# Tuning a minibinder against a HypC-family chaperone

The target was a HypC/HybG/HupF family hydrogenase formation chaperone from Spartinivicinus.

Target sequence: MCLGIPAKIIAITDLANSLALAETAGVQRQVSVAMLTLKGKTIESLVGEWVLLHVGFAMALINQEEADRALDLLAQMDPDSQ

Starting binder: GSSEDDDEEIERLLEEILDLSEEIIDRFLEKHGISEEDAAEFFGSDSPEEFKKRYRDYAKRFAKTLRERNPEAAREYLRAWRDFLRRVLQ

The predicted pose of the binder on its target:
Amino acid sequence: MCLGIPAKIIAITDLANSLALAETAGVQRQVSVAMLTLKGKTIESLVGEWVLLHVGFAMALINQEEADRALDLLAQMDPDSQ
Amino acid sequence: GSSEDDDEEIERLLEEILDLSEEIIDRFLEKHGISEEDAAEFFGSDSPEEFKKRYRDYAKRFAKTLRERNPEAAREYLRAWRDFLRRVLQ
Repeated sequence: MCLGIPAKIIAITDLANSLALAETAGVQRQVSVAMLTLKGKTIESLVGEWVLLHVGFAMALINQEEADRALDLLAQMDPDSQ
Repeated sequence: GSSEDDDEEIERLLEEILDLSEEIIDRFLEKHGISEEDAAEFFGSDSPEEFKKRYRDYAKRFAKTLRERNPEAAREYLRAWRDFLRRVLQ
């Protein structure tokens, strides 16, 4: 279970079920983007966007700078990162 | 810095994040008319309440780990997380 992990949407894998392929640090996973439609965002427009993943769901859109900072903070808190 | 102030802010931020996350989930389920049974299967749990409880327990352990490692980074990360979720509900 990953909480608050930034990921970039690289492809829509199942439009009807709102599934997309997301990538964090070279690791790809299928995630649901259905919750992002709450504000009328089309799923197709999400390719190339950064999102905040929450238990396999994209919960929020974030920008590149926010994603980079969040990943840097997570790395600072990883006991094995250095 | 004061470790009690750090602990208090981290706990407050975590509770806010959990409340916002649950509200987002609830709005999504209601908007799309998703039954409790379908929602539970979607989240891989026996019920939405079991999922939320496990999630709360996991998030608390995660926040404890972050605080022990680097409390300043943990606070900044949790503030960012909360702010991202707030934008979803705006």

All structures and binding changes described here were predicted by computation, not observed in experiments.

## Round 1

The binder received F28->H/A73->M/L85->M. F28 had rested on target A34 and M35, A73 had touched target M77, and L85 had grazed target M59.

Computed binding fell sharply, and the model could not place the binder reliably. Polar histidine may have suited the greasy patch poorly, though the three mutations could not be separated.

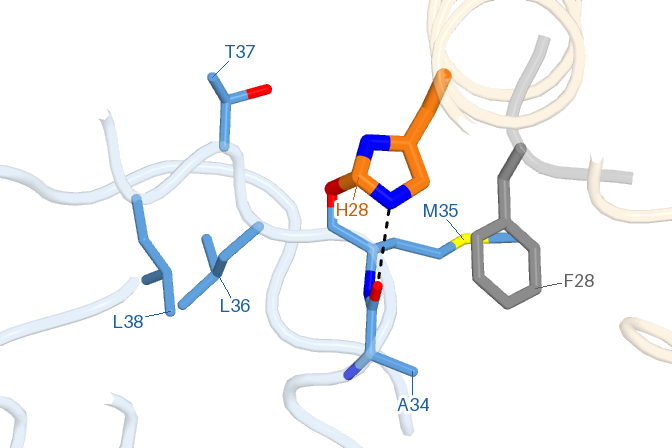
F28->H near target A34 and M35, with the old side chain gray, the new one orange and target residues blue. These views use one predicted model apiece and draw its polar contacts as dashes; only those that persist from model to model count as bonds in the text.

## Round 2

Next came R87->K/Q90->G. Binder R87 had formed a salt bridge with target E66 and hydrogen-bonded to the backbone of target L61. Both old residues had bonded through their own backbones to target K39.

The calculation strongly disfavored the pair and found no trustworthy binding arrangement. Lysine keeps the charge but perhaps could not replace arginine's branched hydrogen-bonding group, while glycine may have loosened the tail.

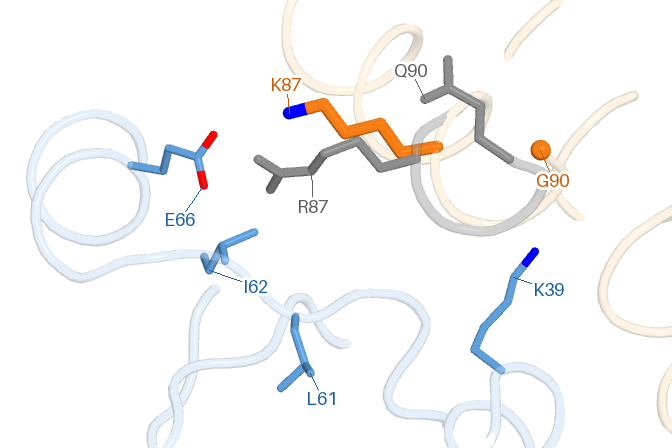
R87->K/Q90->G beside target K39, L61 and E66.

## Round 3

F43->Y/R87->M altered the same arginine, along with a binder ring that had lain against target M35 and F57.

This was predicted to be severely damaging, again leaving the binder's placement uncertain. Both replacements of R87 had now fared badly, suggesting that its polar bonds mattered, although neither was tested alone.

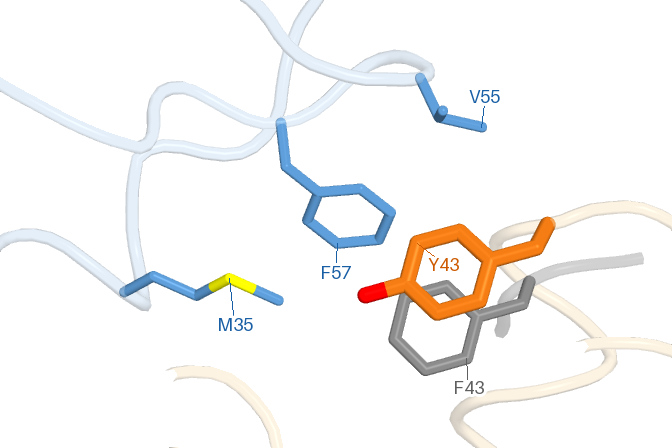
F43->Y near target M35 and F57, with the variant laid onto the earlier design's pose.

## Round 4

In Y58->G/L85->M, binder Y58 had touched target M1 and L3 and hydrogen-bonded to the M1 backbone. L85 had only skimmed target M59.

Computed binding went up, and this design became the current lead. G58 merely brushed target L3 and H54, while M85 settled against target M59. Binder F51 gained target M35, and binder Y55 traded target L3 for M59, now bonding to H54 through its backbone. Binder Y77 lost its bond to the target L3 backbone. Removing a bulky ring may have let the helices reseat, or flexible methionine may have improved the fit.

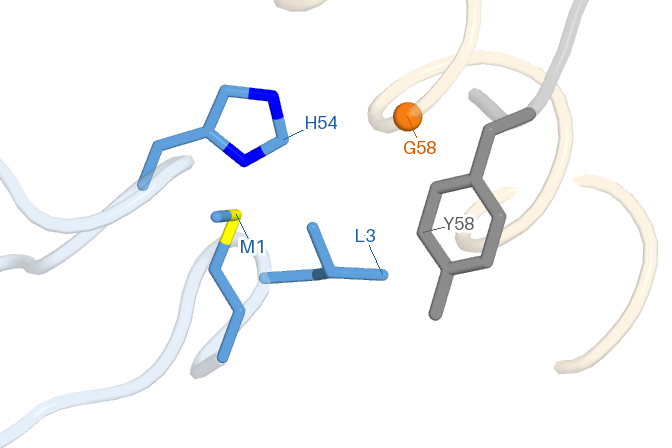
Y58->G near target M1, L3 and H54.

## Round 5

The current lead was given I24->V/A80->L/V88->Q. I24 had lightly touched target L38 and M59, and A80 had no lasting partner. V88 had met target A60 and bonded through its backbone to target K39.

The trio came out ahead in the prediction and was carried forward. V24 nestled against target M59, L80 reached target R69 and A70, and Q88 stayed on target A60. Leucine plausibly filled space that alanine had left empty, but the credit belonged to the set.

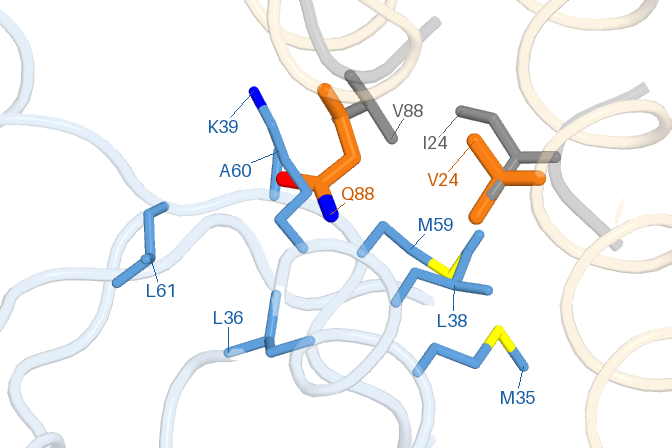
V88->Q/I24->V near target L38, K39, M59 and A60.

## Round 6

V24->P/R69->K changed the binder valine on target M59 and the binder arginine lying along target M77 and P79.

The variant was heavily disfavored by the calculation. P24 scarcely reached M59, K69 retained only M77, and binder F28 and K31 lost target L38. Proline lacks the backbone hydrogen that a helix needs, so it may have distorted the first helix.

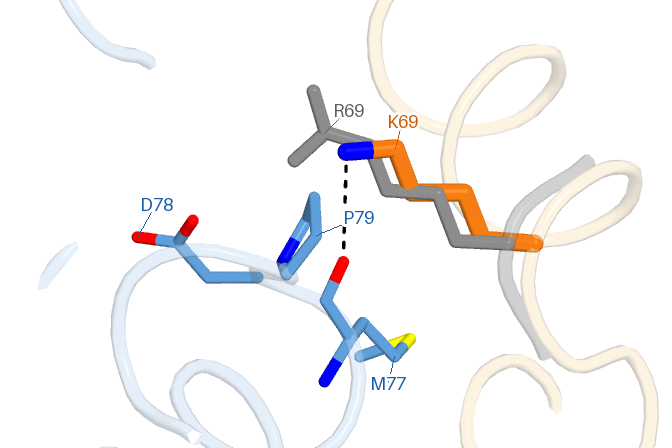
R69->K beside target M77, D78 and P79.

## Round 7

F42->V stood alone, replacing a binder ring that had leaned on target A34 and F57.

The mutation was predicted to be advantageous and joined the current lead. V42 made only faint contact with target F57, so the contacts did not explain the gain. Possibly the ring had crowded this spot.

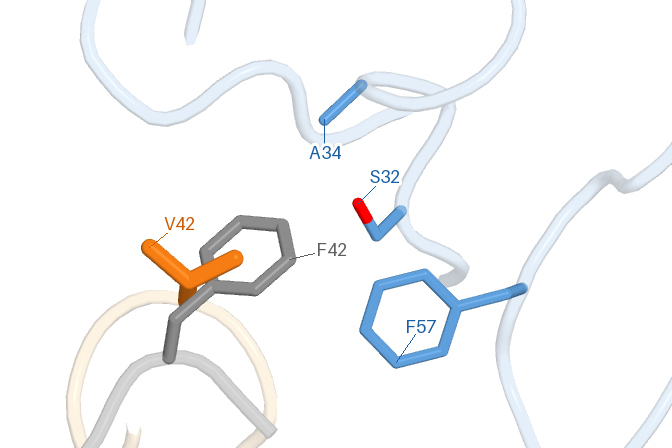
F42->V near target A34 and F57.

## Round 8

This round combined Y55->L/D57->E/A73->P. Binder Y55 had covered target H54, V55 and M59, with a backbone bond to H54. D57 had no regular partner, and A73 had touched target M77.

The combination came out far behind in the prediction. L55 lost M59 and the bond, while P73 kept M77 and E57 stayed unengaged. Binder A59 lost its backbone bond to target H54, and binder F62 left target G4. Leucine's shorter reach and a helical proline were both plausible causes.

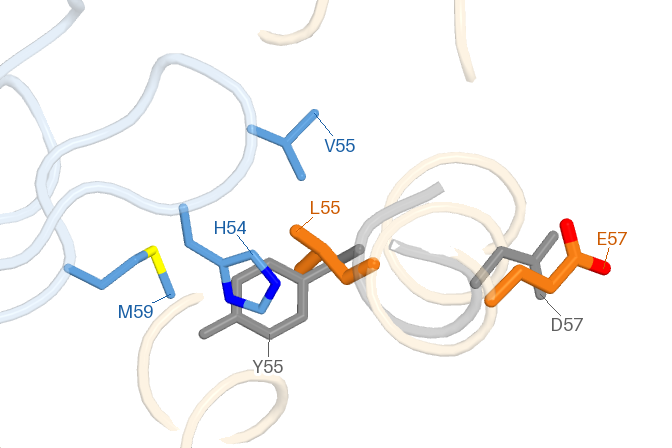
Y55->L/D57->E with target H54, V55 and M59.

## Round 9

S21->L enlarged a binder residue that had just grazed target M59.

Computed binding dropped steeply. L21 pressed against M59, but binder F51 lost target M35, binder A59 its bond to target H54, and binder F62 target G4. The larger side chain apparently acted as a wedge, gaining local contact at the expense of the surrounding fit.

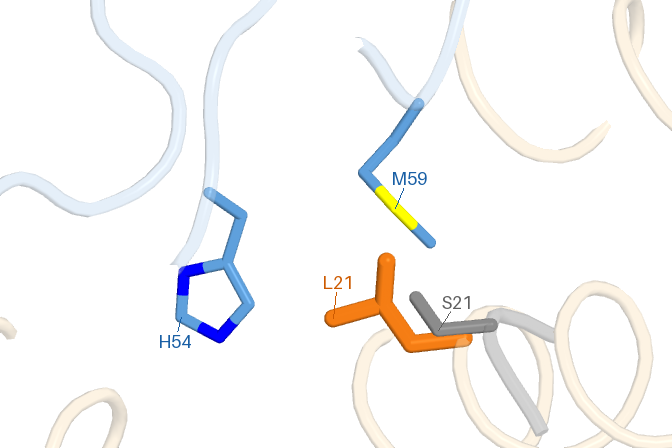
S21->L beside target H54 and M59.

## Round 10

The mutations were K31->R/Y55->L/R61->E. Binder K31 had touched target L38 and hydrogen-bonded to the target T37 backbone. Y55 had spanned target H54, V55 and M59, while R61 had no consistent contact.

The calculation disfavored this design. R31 kept only L38, L55 lost M59 and its bond to H54, and E61 found no partner. Binder A59 and F62 again let go of the target, echoing the earlier leucine at 55.

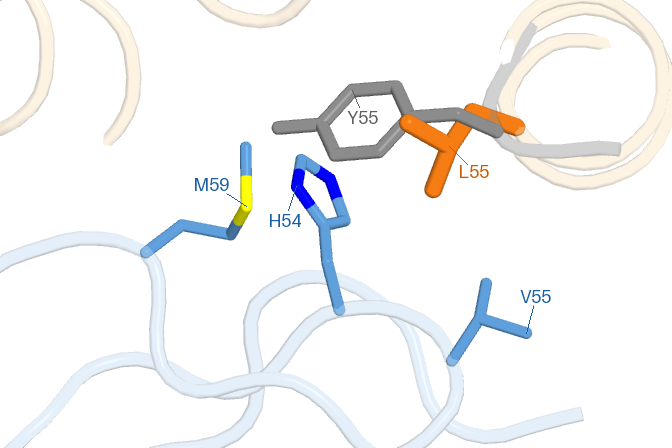
Y55->L near target H54, V55 and M59.

## Round 11

S21->L/R61->E paired the binder serine at the edge of target M59 with a charge reversal at an unengaged position.

The prediction put this variant well behind the current lead. L21 met target H54 and M59, and E61 touched nothing steadily. Binder A59 and F62 lost their partners once more, and binder F51 lost target V55. Crowding by leucine probably sufficed to explain the result.

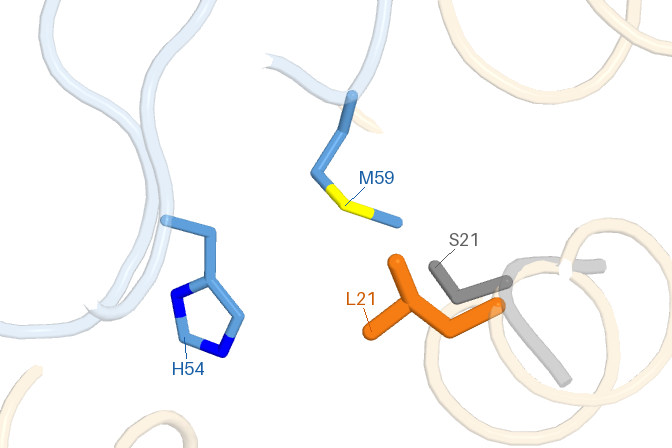
S21->L with target H54 and M59.

## Round 12

In S21->L/F28->Y/V42->Y, S21 had brushed target M59, F28 had covered target A34, M35 and L38, and V42 had skimmed target F57.

Computed binding went down substantially. L21 again met target H54 and M59, Y28 kept the old ring's partners, and Y42 hydrogen-bonded to the target N17 backbone. Binder F51 lost target M35 and V55. Since L21 had been damaging alone, neither tyrosine could be judged.

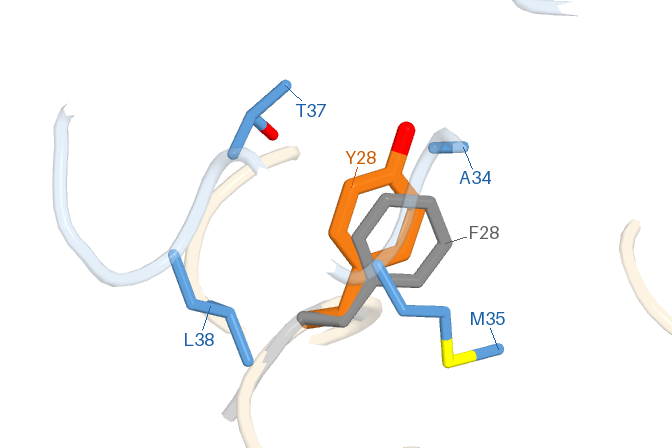
F28->Y near target A34, M35 and L38.

## Round 13

K31->R/Y55->L revisited the binder lysine at target T37 and L38 and the binder tyrosine over target H54, V55 and M59.

The pair was predicted to be damaging. R31 held only L38, L55 held only H54, and binder A59 and F62 disengaged. The resemblance to round 10 suggested that R61->E had contributed little there.

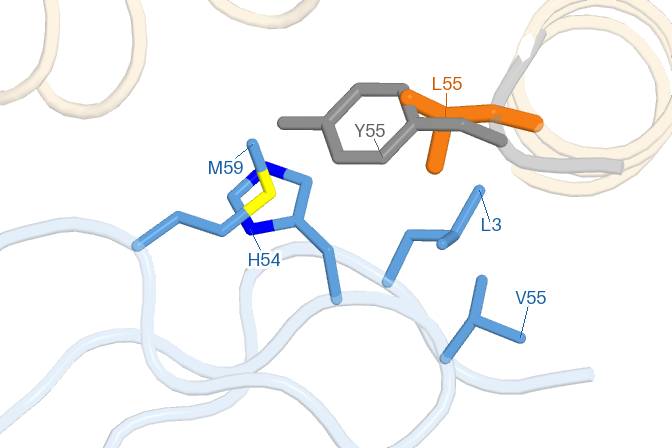
Y55->L with target L3, H54, V55 and M59.

## Round 14

G1->S/K31->R joined a mutation at the binder's free end, which had no steady contact, to another test of the lysine at target T37 and L38.

These mutations were predicted to be tolerated, and the current lead stayed in place. S1 remained unengaged, while R31 kept L38 without the T37 bond. That bond therefore seemed dispensable, pointing to Y55->L as the likely liability in rounds 10 and 13.

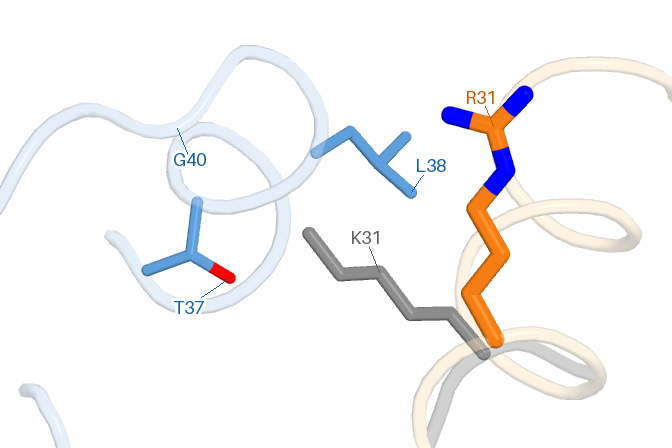
K31->R beside target T37 and L38.

## Round 15

With R27->Y/R54->A, binder R27 had lain along target L38, and R54 had glanced off target V55.

Computed binding declined markedly. Neither replacement held a contact, binder F28 and K31 lost target L38, and binder Y55 lost its bond to target H54. The long arginines may have supported these edges of the interface.

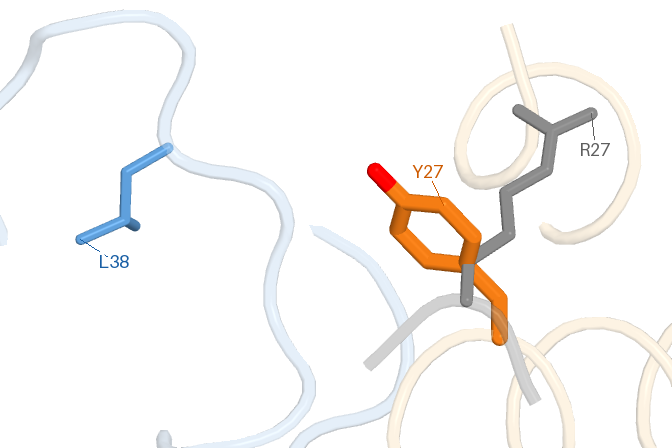
R27->Y near target L38.

## Round 16

F28->V/A73->K/L80->F changed the binder's contacts with target A34, M35 and L38, with target M77, and with target R69 and A70, respectively.

The calculation strongly disfavored the set. V28 lost A34, K73 added target Q76, and F80 exchanged R69 for target E66. Binder F51 lost target M35, and binder Y55 lost target M59 and its bond to H54. Shrinking one contact while enlarging others may have tilted the binder.

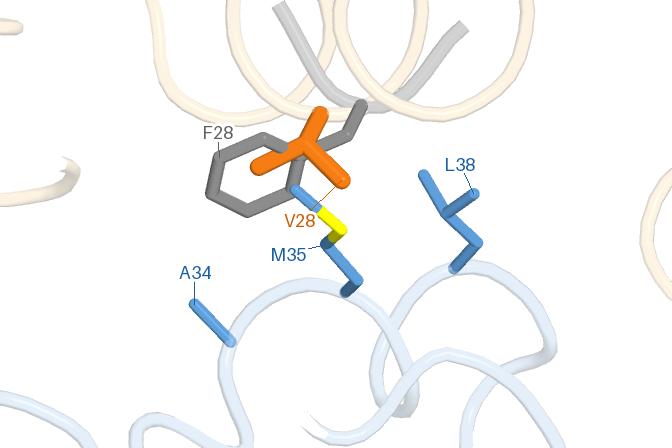
F28->V near target A34, M35 and L38.

## What this target wants

The best design came from round 7 and carried I24->V/F42->V/Y58->G/A80->L/L85->M/V88->Q. It came out far ahead of the start in the prediction, with a confidently modelled interface.

Final binder: GSSEDDDEEIERLLEEILDLSEEVIDRFLEKHGISEEDAAEVFGSDSPEEFKKRYRDGAKRFAKTLRERNPEAAREYLRLWRDFMRRQLQ

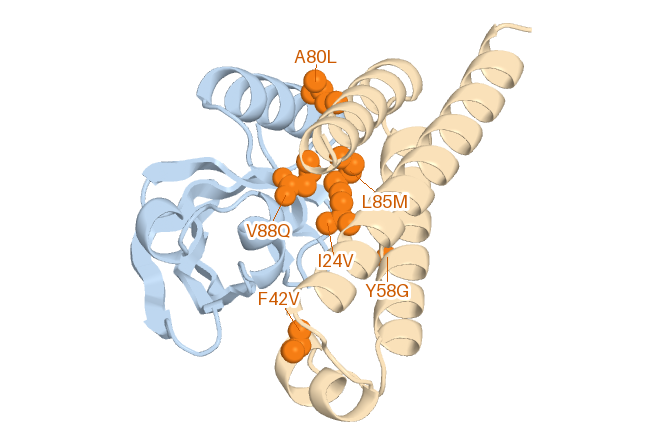
The final complex, with the target pale blue, the binder pale orange and side chains that differ from the start as orange spheres.

The predictions favored a broad, closely fitted hydrophobic face. Binder aromatics F28, F43 and F51 surrounded target M35, while binder V24, Y55 and M85 met target M59. Binder F62, Y77, W81, F84 and the aliphatic L80 covered the surface formed by target L3, G4, L52, I62 and A70 to M77, though most were never varied. Among polar contacts, the favored designs kept binder R87 bonded to target E66 and L61, and the backbones of binder Y55 and A59 bonded to target H54.

Small side chains were favored at binder positions 21 and 42 and, alongside M85, at 58. Position 55 appeared to need tyrosine's reach, whereas 31 accepted lysine or arginine. The predictions argued against leucine at 21 or 55 and, less conclusively, against helical prolines or replacing F28, R87 or the R27 and R54 pair. Added bulk was favored only where the neighboring contacts largely survived.